The target is a putative pre-16S rRNA nuclease from Chlorobiaceae.

Target sequence: MTKENRKRIIAVDYGTKRIGLAKTDPLQLFAQPVGTFSEEALFRAIKEISGLDGIGRILIGYPLNADGSHNRMTDIVDAFAARVHNEFPDIPLELVNEHGSSRSAGQILINSGLSRKKRHEKGRLDSASACVLLQAHLDKSH

Starting minibinder sequence: SRAVARARLAGMSPDDARRALSEIIEAVRNGPEFRYLLNADPDNEELYEMAEEILEEIERSRQ

Structure prediction before any mutation:
């Protein structure tokens, strides 16, 4: 027994100010937040997760317009995705439609019973948005 | 599904299973936003309950 290690799946909610990161548990059943980072700190966090647990896939939120067209943010995310690929070329990378993830994350925080002050702490919405993206991916696998 | 989760656990040592299940339970206890994620899919609530049951069984067998 014991040689099967299920690598983590991670999800990134990219932003120019703050980047949200979520990961799966070792059984890939649930998303959990890792935190919110600058890009430099994000790459260190990804390296740490990869070294401790392994990463089998990186999901990056892709903020298409409602009609599916590209915009300035999709251009920025494309450049970010290229940087992630250059740093982690052996890890499969997938762009996933962000439609509604920030709104869903906001509703999750309201429903959680956290105070208004805690709901508006820097980064909390970003990491929750990353969790929404990741959990939706896991739910499709079920 | 419970069967898939049990199969994944069966491939792990008891210590690895305990650590994995503890991580799941700690994430939910420390992050009230995750209750909402569980409630969005009844299968996820069932999986979480199964994780608690199995961890209790492992902890009992160590005592």
């Amino acid at each position: 027994m014991t040689k099967e290690n299920r690598k983590r799946i991670i999800a990134v909610d990219y932003g120019t100010k703050r980047i949200g990161l979520a990961k799966t548990d070792p059984l890939q059943l649930f998303a959990q937040p890792v935190g919110t980072f600058s890009e430099e700190a994000l790459f260190r966090a990804i390296k740490e997760i990869s070294g401790l647990d392994g990463i089998g896939r990186i999901l990056i939120g892709y903020p298409l317009n409602a009609d599916g067209s590209h915009n300035r943010m999709t251009d920025i995310v494309d450049a970010f995705a290229a940087r992630v690929h250059n740093e982690f070329p052996d890890i499969p990378l997938e762009l996933v439609n962000e439609h509604g993830s920030s709104r869903s994350a906001g509703q999750i925080l309201i429903n959680s019973g956290l105070s208004r002050k805690k709901r508006h702490e820097k980064g909390r919405l970003d990491s929750a948005s990353a969790c929404v993206l990741l959990q939706a991916h896991l739910d499709k696998s079920h | 599904s419970r069967a898939v989760a049990r199969a994944r656990l069966a491939g792990m040592s008891p210590d690895d299973a305990r650590r994995a299940l503890s991580e799941i339970i700690e994430a939910v206890r420390n992050g009230p936003e995750f209750r909402y994620l569980l409630n969005a899919d009844p299968d996820n609530e069932e999986l979480y309950e199964m994780a608690e049951e199995i961890l209790e069984e492992i902890e009992r067998s160590r005592q």

All the structures and binding effects we discuss come from computation, and none has been measured.

## Mutant 1: M12F+L21I

We begin with binder Met12, a loop residue resting against target Met1 and Leu27, and binder Leu21 in helix 2, which only grazes that same leucine. M12F+L21I is predicted to be deleterious. The new phenylalanine meets target Arg6 and Leu27, the isoleucine finds no lasting partner, and the binder shifts. Either edit could be responsible, and we keep the starting design.

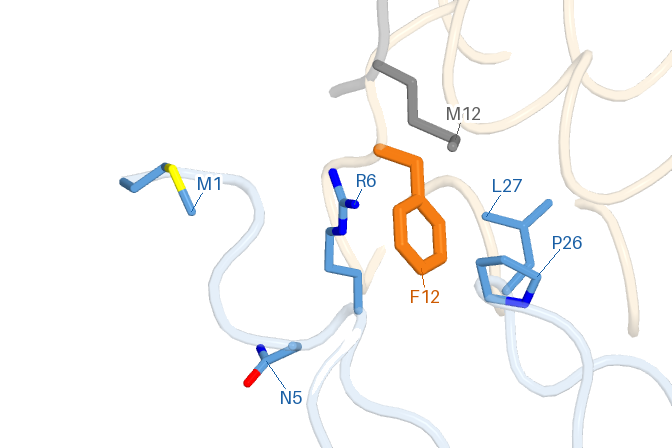
M12F near target Met1, Arg6 and Leu27, with the old side chain in gray, the new one in orange and target residues in blue. Throughout, dashed lines are the polar contacts of just the one model drawn; the text goes by what most predictions agree on, which may be fewer bonds.

## Mutant 2: M12W

M12W changes only the binder methionine lying against target Met1 and Leu27. Predicted affinity decreases. Tryptophan reaches target Asn5, Arg6, Pro26 and Leu27, but binder Ala5 loses target Leu29. A bulky ring here may gain its contacts at the expense of nearby packing.

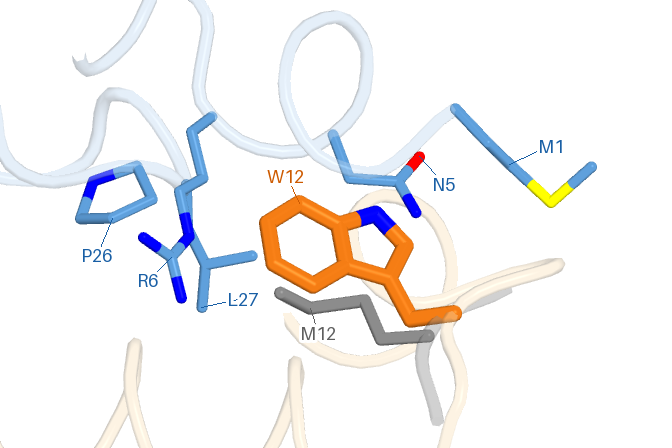
M12W beside target Met1, Asn5, Arg6, Pro26 and Leu27.

## Mutant 3: L21F+I24P

In binder helix 2, Leu21 brushes target Leu27, while Ile24 sits against target Asp25 and Phe30. L21F+I24P is expected to hurt badly. The binder can no longer be placed reliably. Proline lacks the backbone NH needed within a helix and could disrupt this one, though the larger side chain at 21 may also contribute.

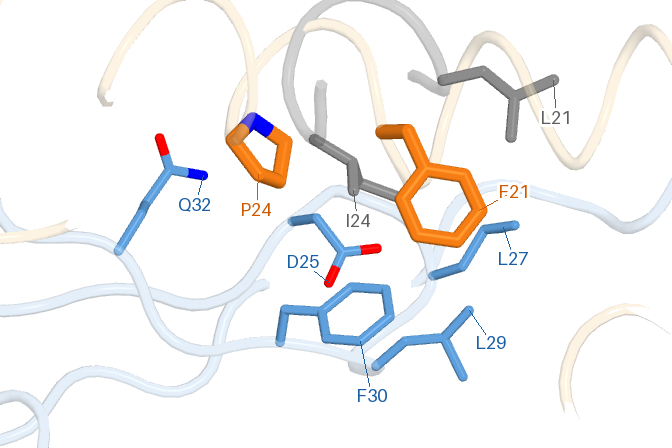
L21F+I24P with target Asp25, Leu27 and Phe30.

## Mutant 4: R8P+G11S

Now to binder helix 1, where Arg8 lies against target Leu27 and hydrogen bonds to its backbone, and Gly11 just reaches target Met1. With R8P+G11S, predicted affinity decreases sharply. No dependable complex emerges. The proline is a plausible cause, since it cannot donate that hydrogen bond and strains helices, but the edits are not separated.

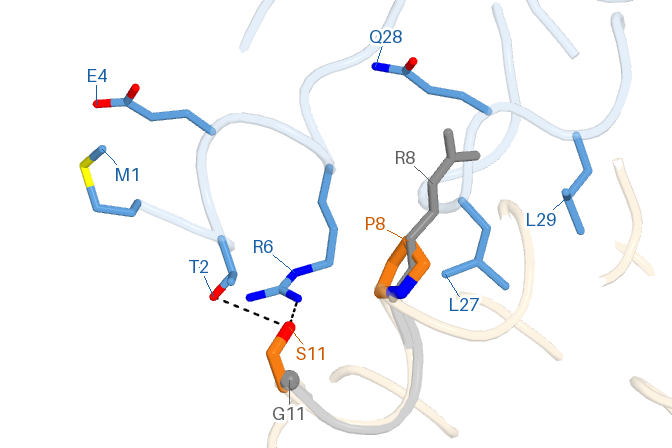
R8P+G11S near target Met1, Arg6, Leu27 and Gln28.

## Mutant 5: N44F

Binder Asn44, in helix 4, touches target Phe30 and hydrogen bonds to target Asp139. N44F is expected to reduce affinity. The ring settles against target Cys131, Val132 and Gln135, and the binder moves, gaining some contacts through helix 1 while losing others at its Ala5, Leu9 and Ala20. Perhaps this rigid ring fits only by displacing the rest of the interface.

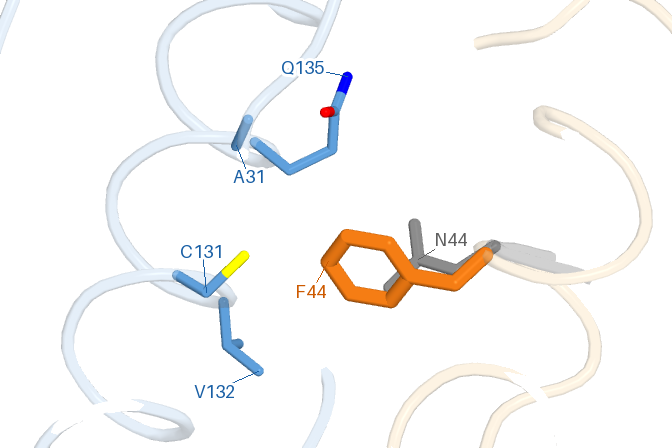
N44F with target Cys131, Val132 and Gln135, the old binder superimposed on the new pose.

## Mutant 6: G11L+N44H

G11L+N44H replaces the binder glycine near target Met1 and the asparagine that meets target Phe30 and Asp139. The pair is predicted to be deleterious. The leucine now rests on target Met1, and the histidine keeps both of asparagine's partners while adding a hydrogen bond to target Gln135. Binder Phe34 does lose target Cys131, but the contacts offer no clear explanation.

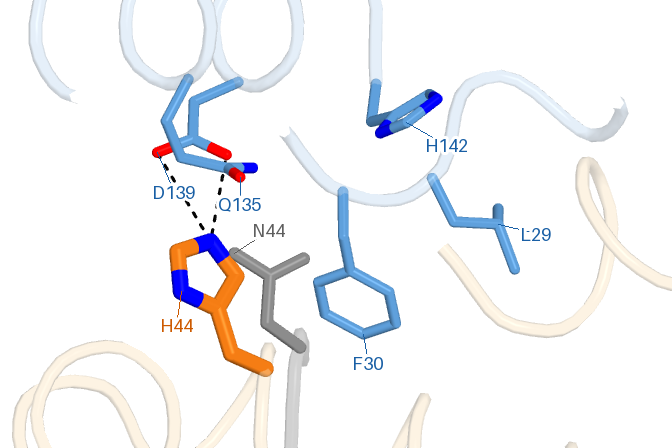
N44H among target Phe30, Gln135 and Asp139.

## Mutant 7: Y48D

Further along helix 4, binder Tyr48 makes only glancing contact with target Phe30. Y48D is expected to reduce affinity greatly, and leaves the binding arrangement uncertain. A charge may be costly beside that hydrophobic ring, or the tyrosine may support the binder's own fold.

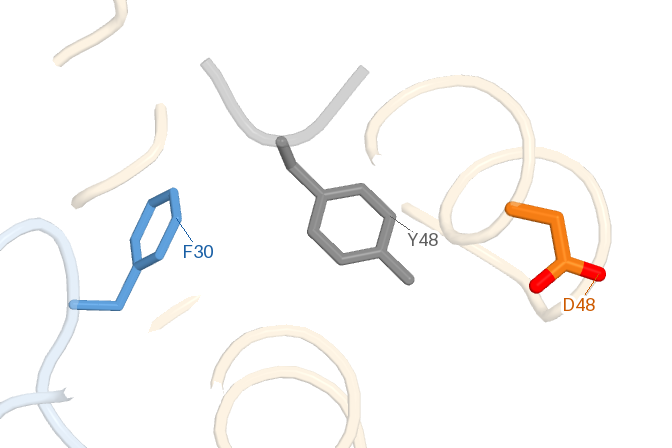
Y48D near target Phe30, overlaid on the earlier design's pose.

## Mutant 8: G11S+A20P

Binder Gly11 skims target Met1, and binder Ala20, in helix 2, lies against target Pro26 and Leu27. G11S+A20P is predicted to be strongly beneficial. The serine has no persistent contact, and the proline keeps alanine's partners. The binder repositions: its Arg2 hydrogen bonds to the backbone of target Leu29, its Leu9 moves from target Leu27 to Leu29, and its Met12 reaches target Glu4.

Proline may suit this nonpolar patch and adjust the early part of the helix, although we cannot credit either edit alone. We carry both forward as the best design so far.

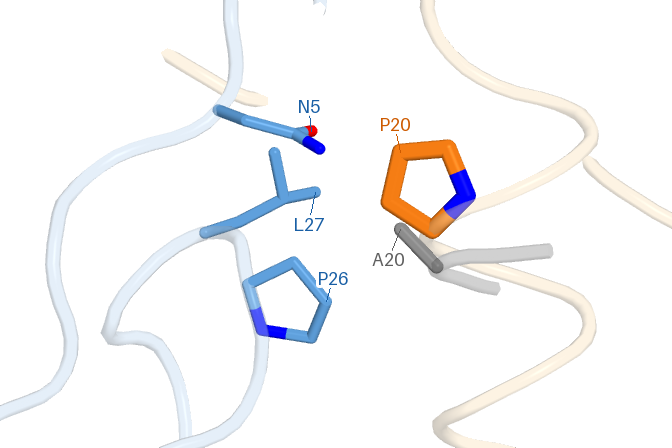
A20P beside target Asn5, Pro26 and Leu27.

## Mutant 9: R8W+P32W

Binder Arg8 still hydrogen bonds to the backbone of target Leu27, despite lying against the similarly charged target Arg6. Binder Pro32, in helix 3, has no regular target partner. R8W+P32W is expected to hurt severely. No reliable placement results. Losing arginine's hydrogen bond may outweigh any relief of repulsion, or either tryptophan may simply be too large.

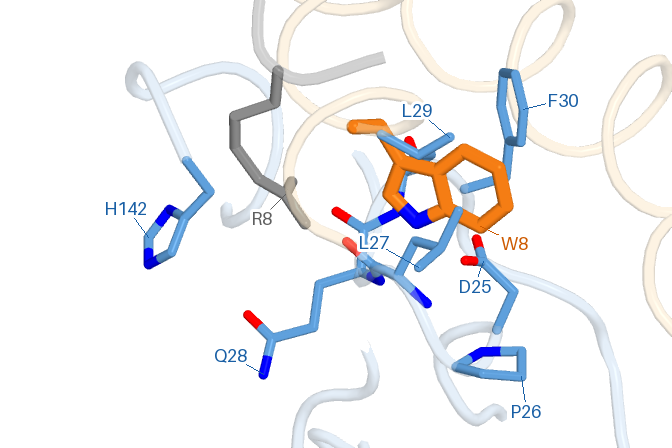
R8W near target Leu27, Gln28 and Leu29, overlaid on the earlier design's pose.

## Mutant 10: M12Y+P32V

M12Y+P32V changes binder Met12, now against target Glu4 and Leu27, along with the noncontacting binder Pro32. Predicted affinity decreases steeply, and there is no trustworthy complex to inspect. This fits the earlier trouble with aromatic rings at 12, but removing proline from the start of helix 3 could matter too.

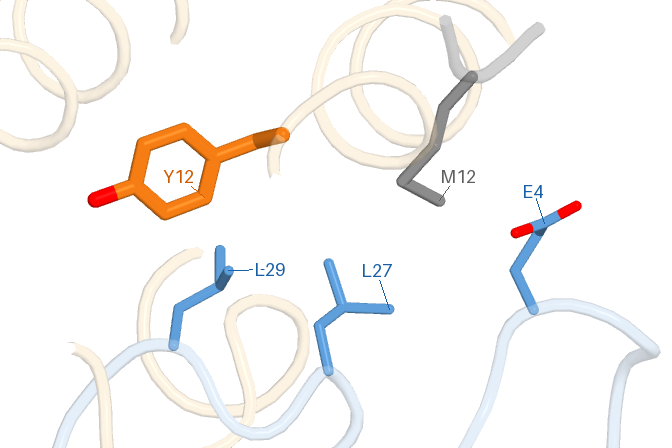
M12Y with target Glu4, Leu27 and Leu29, overlaid on the earlier design's pose.

## Mutant 11: E23G+Y48L

Binder Glu23, in helix 2, forms a salt bridge with the target's Arg8 and touches its Pro26. Binder Tyr48 now leans on target Phe30. E23G+Y48L is predicted to be highly deleterious. The binder's position becomes unclear. Glycine removes the charge pair and tends to loosen helices, while leucine gives up an aromatic surface, so both are plausible causes.

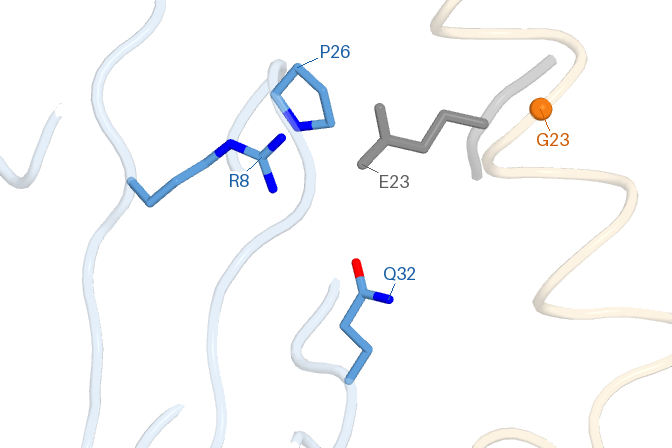
E23G beside target Arg8, Pro26 and Gln32.

## Mutant 12: L21F

Here L21F appears alone, at a binder position that scarcely reaches target Leu27. We see a large decrease in predicted affinity, with no well-defined complex. Since the leucine contributes so little direct contact, the ring may instead disturb packing between the binder's helices. So the proline in mutant 3 need not have been the only problem.

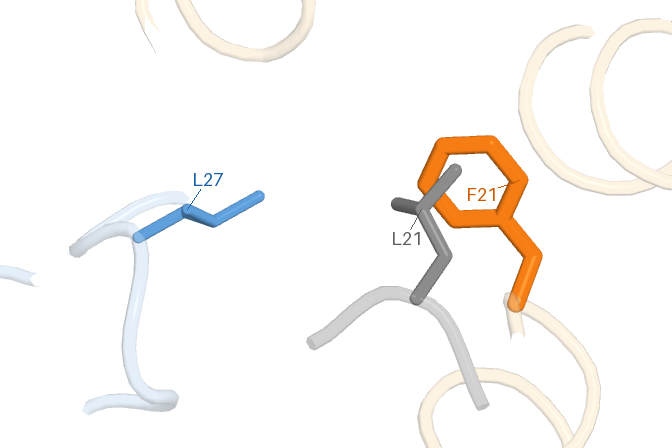
L21F near target Leu27, overlaid on the earlier design's pose.

## Mutant 13: E33L

Binder Glu33, in helix 3, lies against target Pro33 and Arg124 and forms a salt bridge with the arginine. E33L is expected to enhance affinity. Leucine keeps both neighbors without the charge pair. Elsewhere, binder Ile24 gains target Leu27 and binder Leu9 loses target Leu29. Nonpolar packing against the proline ring and arginine's carbon chain seems to be worth more here than the salt bridge. E33L joins the best design so far.

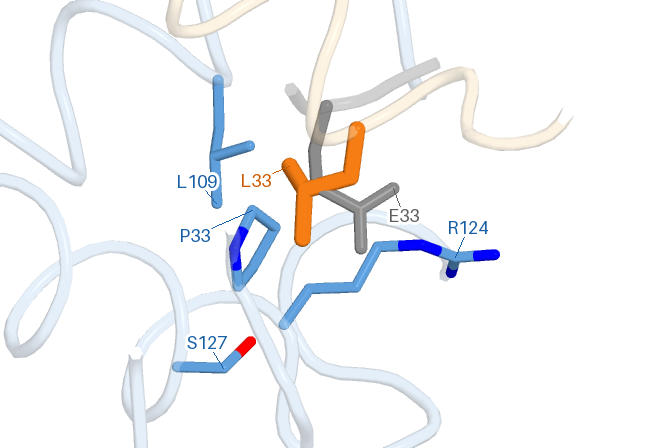
E33L among target Pro33, Leu109, Arg124 and Ser127.

## Mutant 14: G31S

Binder Gly31 sits in the loop before helix 3, without sustained target contact. G31S is predicted to be strongly deleterious. The binder finds no convincing placement, so contacts cannot tell us why. Glycine's backbone freedom may matter to this turn, at least in this particular sequence.

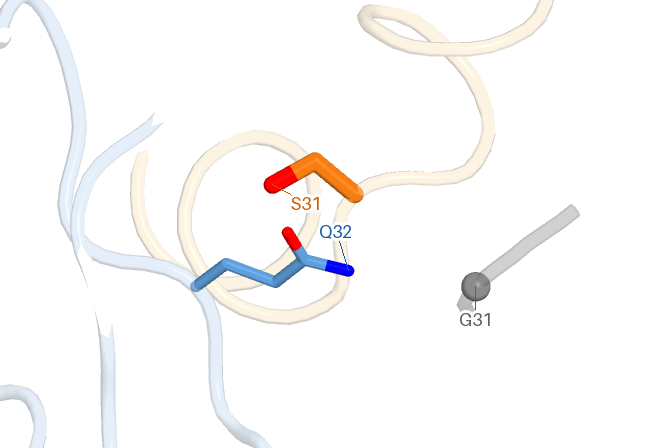
G31S near target Gln32, overlaid on the earlier design's pose.

## Mutant 15: L9A+L37S

Binder Leu9, in helix 1, lightly touches target Leu29, while binder Leu37, in helix 3, nestles among target Pro33, Ile108, Ala128 and Cys131. L9A+L37S is expected to hurt considerably. The resulting complex is too uncertain to read. A small polar serine would probably leave that hydrophobic patch poorly filled, though shortening residue 9 may add to the cost.

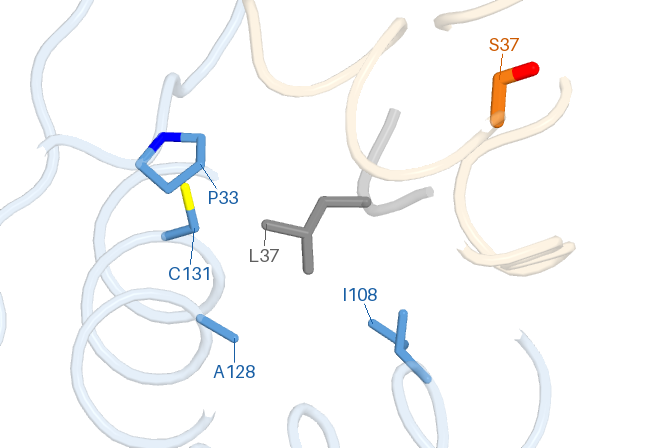
L37S with target Pro33, Ile108, Ala128 and Cys131, overlaid on the earlier design's pose.

## Mutant 16: G31S+N44L

G31S+N44L changes the noncontacting loop glycine together with binder Asn44, which currently touches target Phe30 and hydrogen bonds to target Gln135. Predicted affinity increases. The serine grazes target Pro33 and the leucine lies along target Gln135. Binder Leu9 regains target Leu29, while binder Arg2, Asp16 and Ile24 each lose a contact.

Only N44L separates this mutant from the one with G31S alone, so leucine is expected to help when serine is present. It may offer helix-friendly, nonpolar packing without phenylalanine's bulk, but the contacts do not explain so large a reversal. We keep both edits.

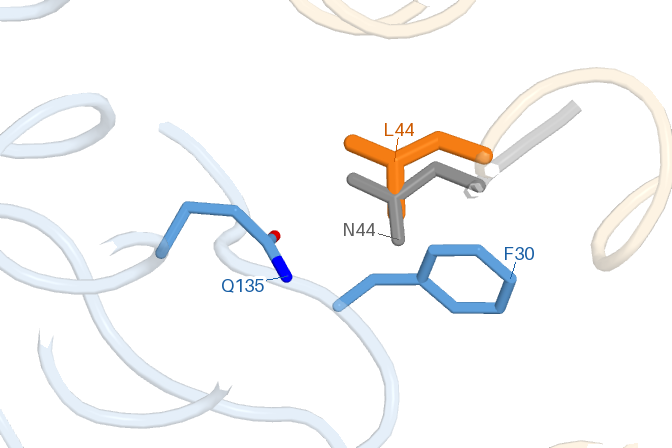
N44L beside target Phe30 and Gln135.

## Mutant 17: L9R+L37Y

Binder Leu9 rests on target Leu29, and binder Leu37 on target Pro33, Ile108 and Cys131. L9R+L37Y is expected to reduce affinity drastically. No credible binding arrangement remains. Arginine brings charge to a hydrophobic contact and tyrosine may overfill the space at 37, so either could account for the result.

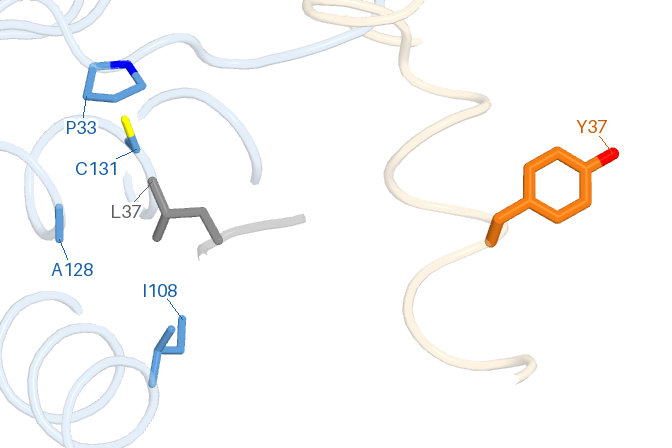
L37Y with target Pro33, Ile108, Ala128 and Cys131, overlaid on the earlier design's pose.

## What the predictions favor

The best design overall is mutant 16, carrying G11S+A20P+G31S+E33L+N44L. Its predicted affinity is far above that of the start, and its interface is modelled with confidence.

Final sequence: SRAVARARLASMSPDDARRPLSEIIEAVRNSPLFRYLLNADPDLEELYEMAEEILEEIERSRQ

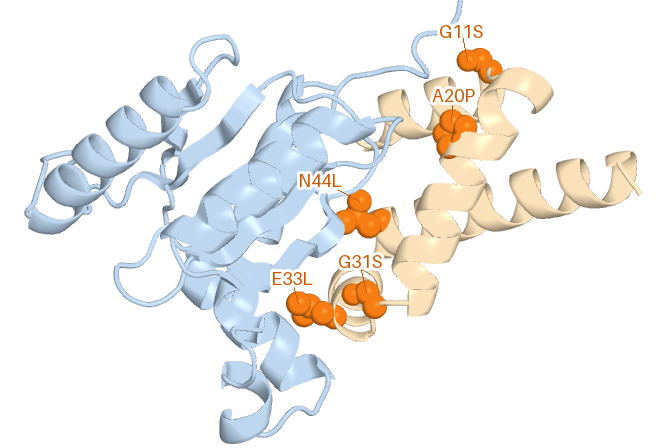
The final complex, with the target in pale blue, the binder in pale orange and side chains that differ from the start as orange spheres.

So what does this target want? The predictions favor a largely hydrophobic face covering the target from Pro26 to Pro33 and extending onto neighboring helices. Binder Leu9, Met12 and Pro20 cover the target loop at Pro26, Leu27 and Leu29, while binder Ile24, Phe34, Leu38, Leu47 and Tyr48 gather around target Phe30. Leucine suits binder position 33 against target Pro33, position 37 against target Pro33, Ile108 and Cys131, and position 44 against target Gln135.

They also favor keeping binder Arg8 for its hydrogen bond to the target backbone and binder Glu23 for its salt bridge, though neither is changed in isolation. Likewise, binder Pro20 is supported only alongside Ser11, and Ser31 only alongside Leu44.

What the predictions disfavor is new aromatic bulk at binder positions 12, 21 and 44, aspartate at 48, and G31S alone. Paired edits also suggest avoiding proline at 8 or 24, and small polar or large aromatic side chains at 37. Overall, they favor moderately sized nonpolar side chains that fit the surface and preserve the binder's helices.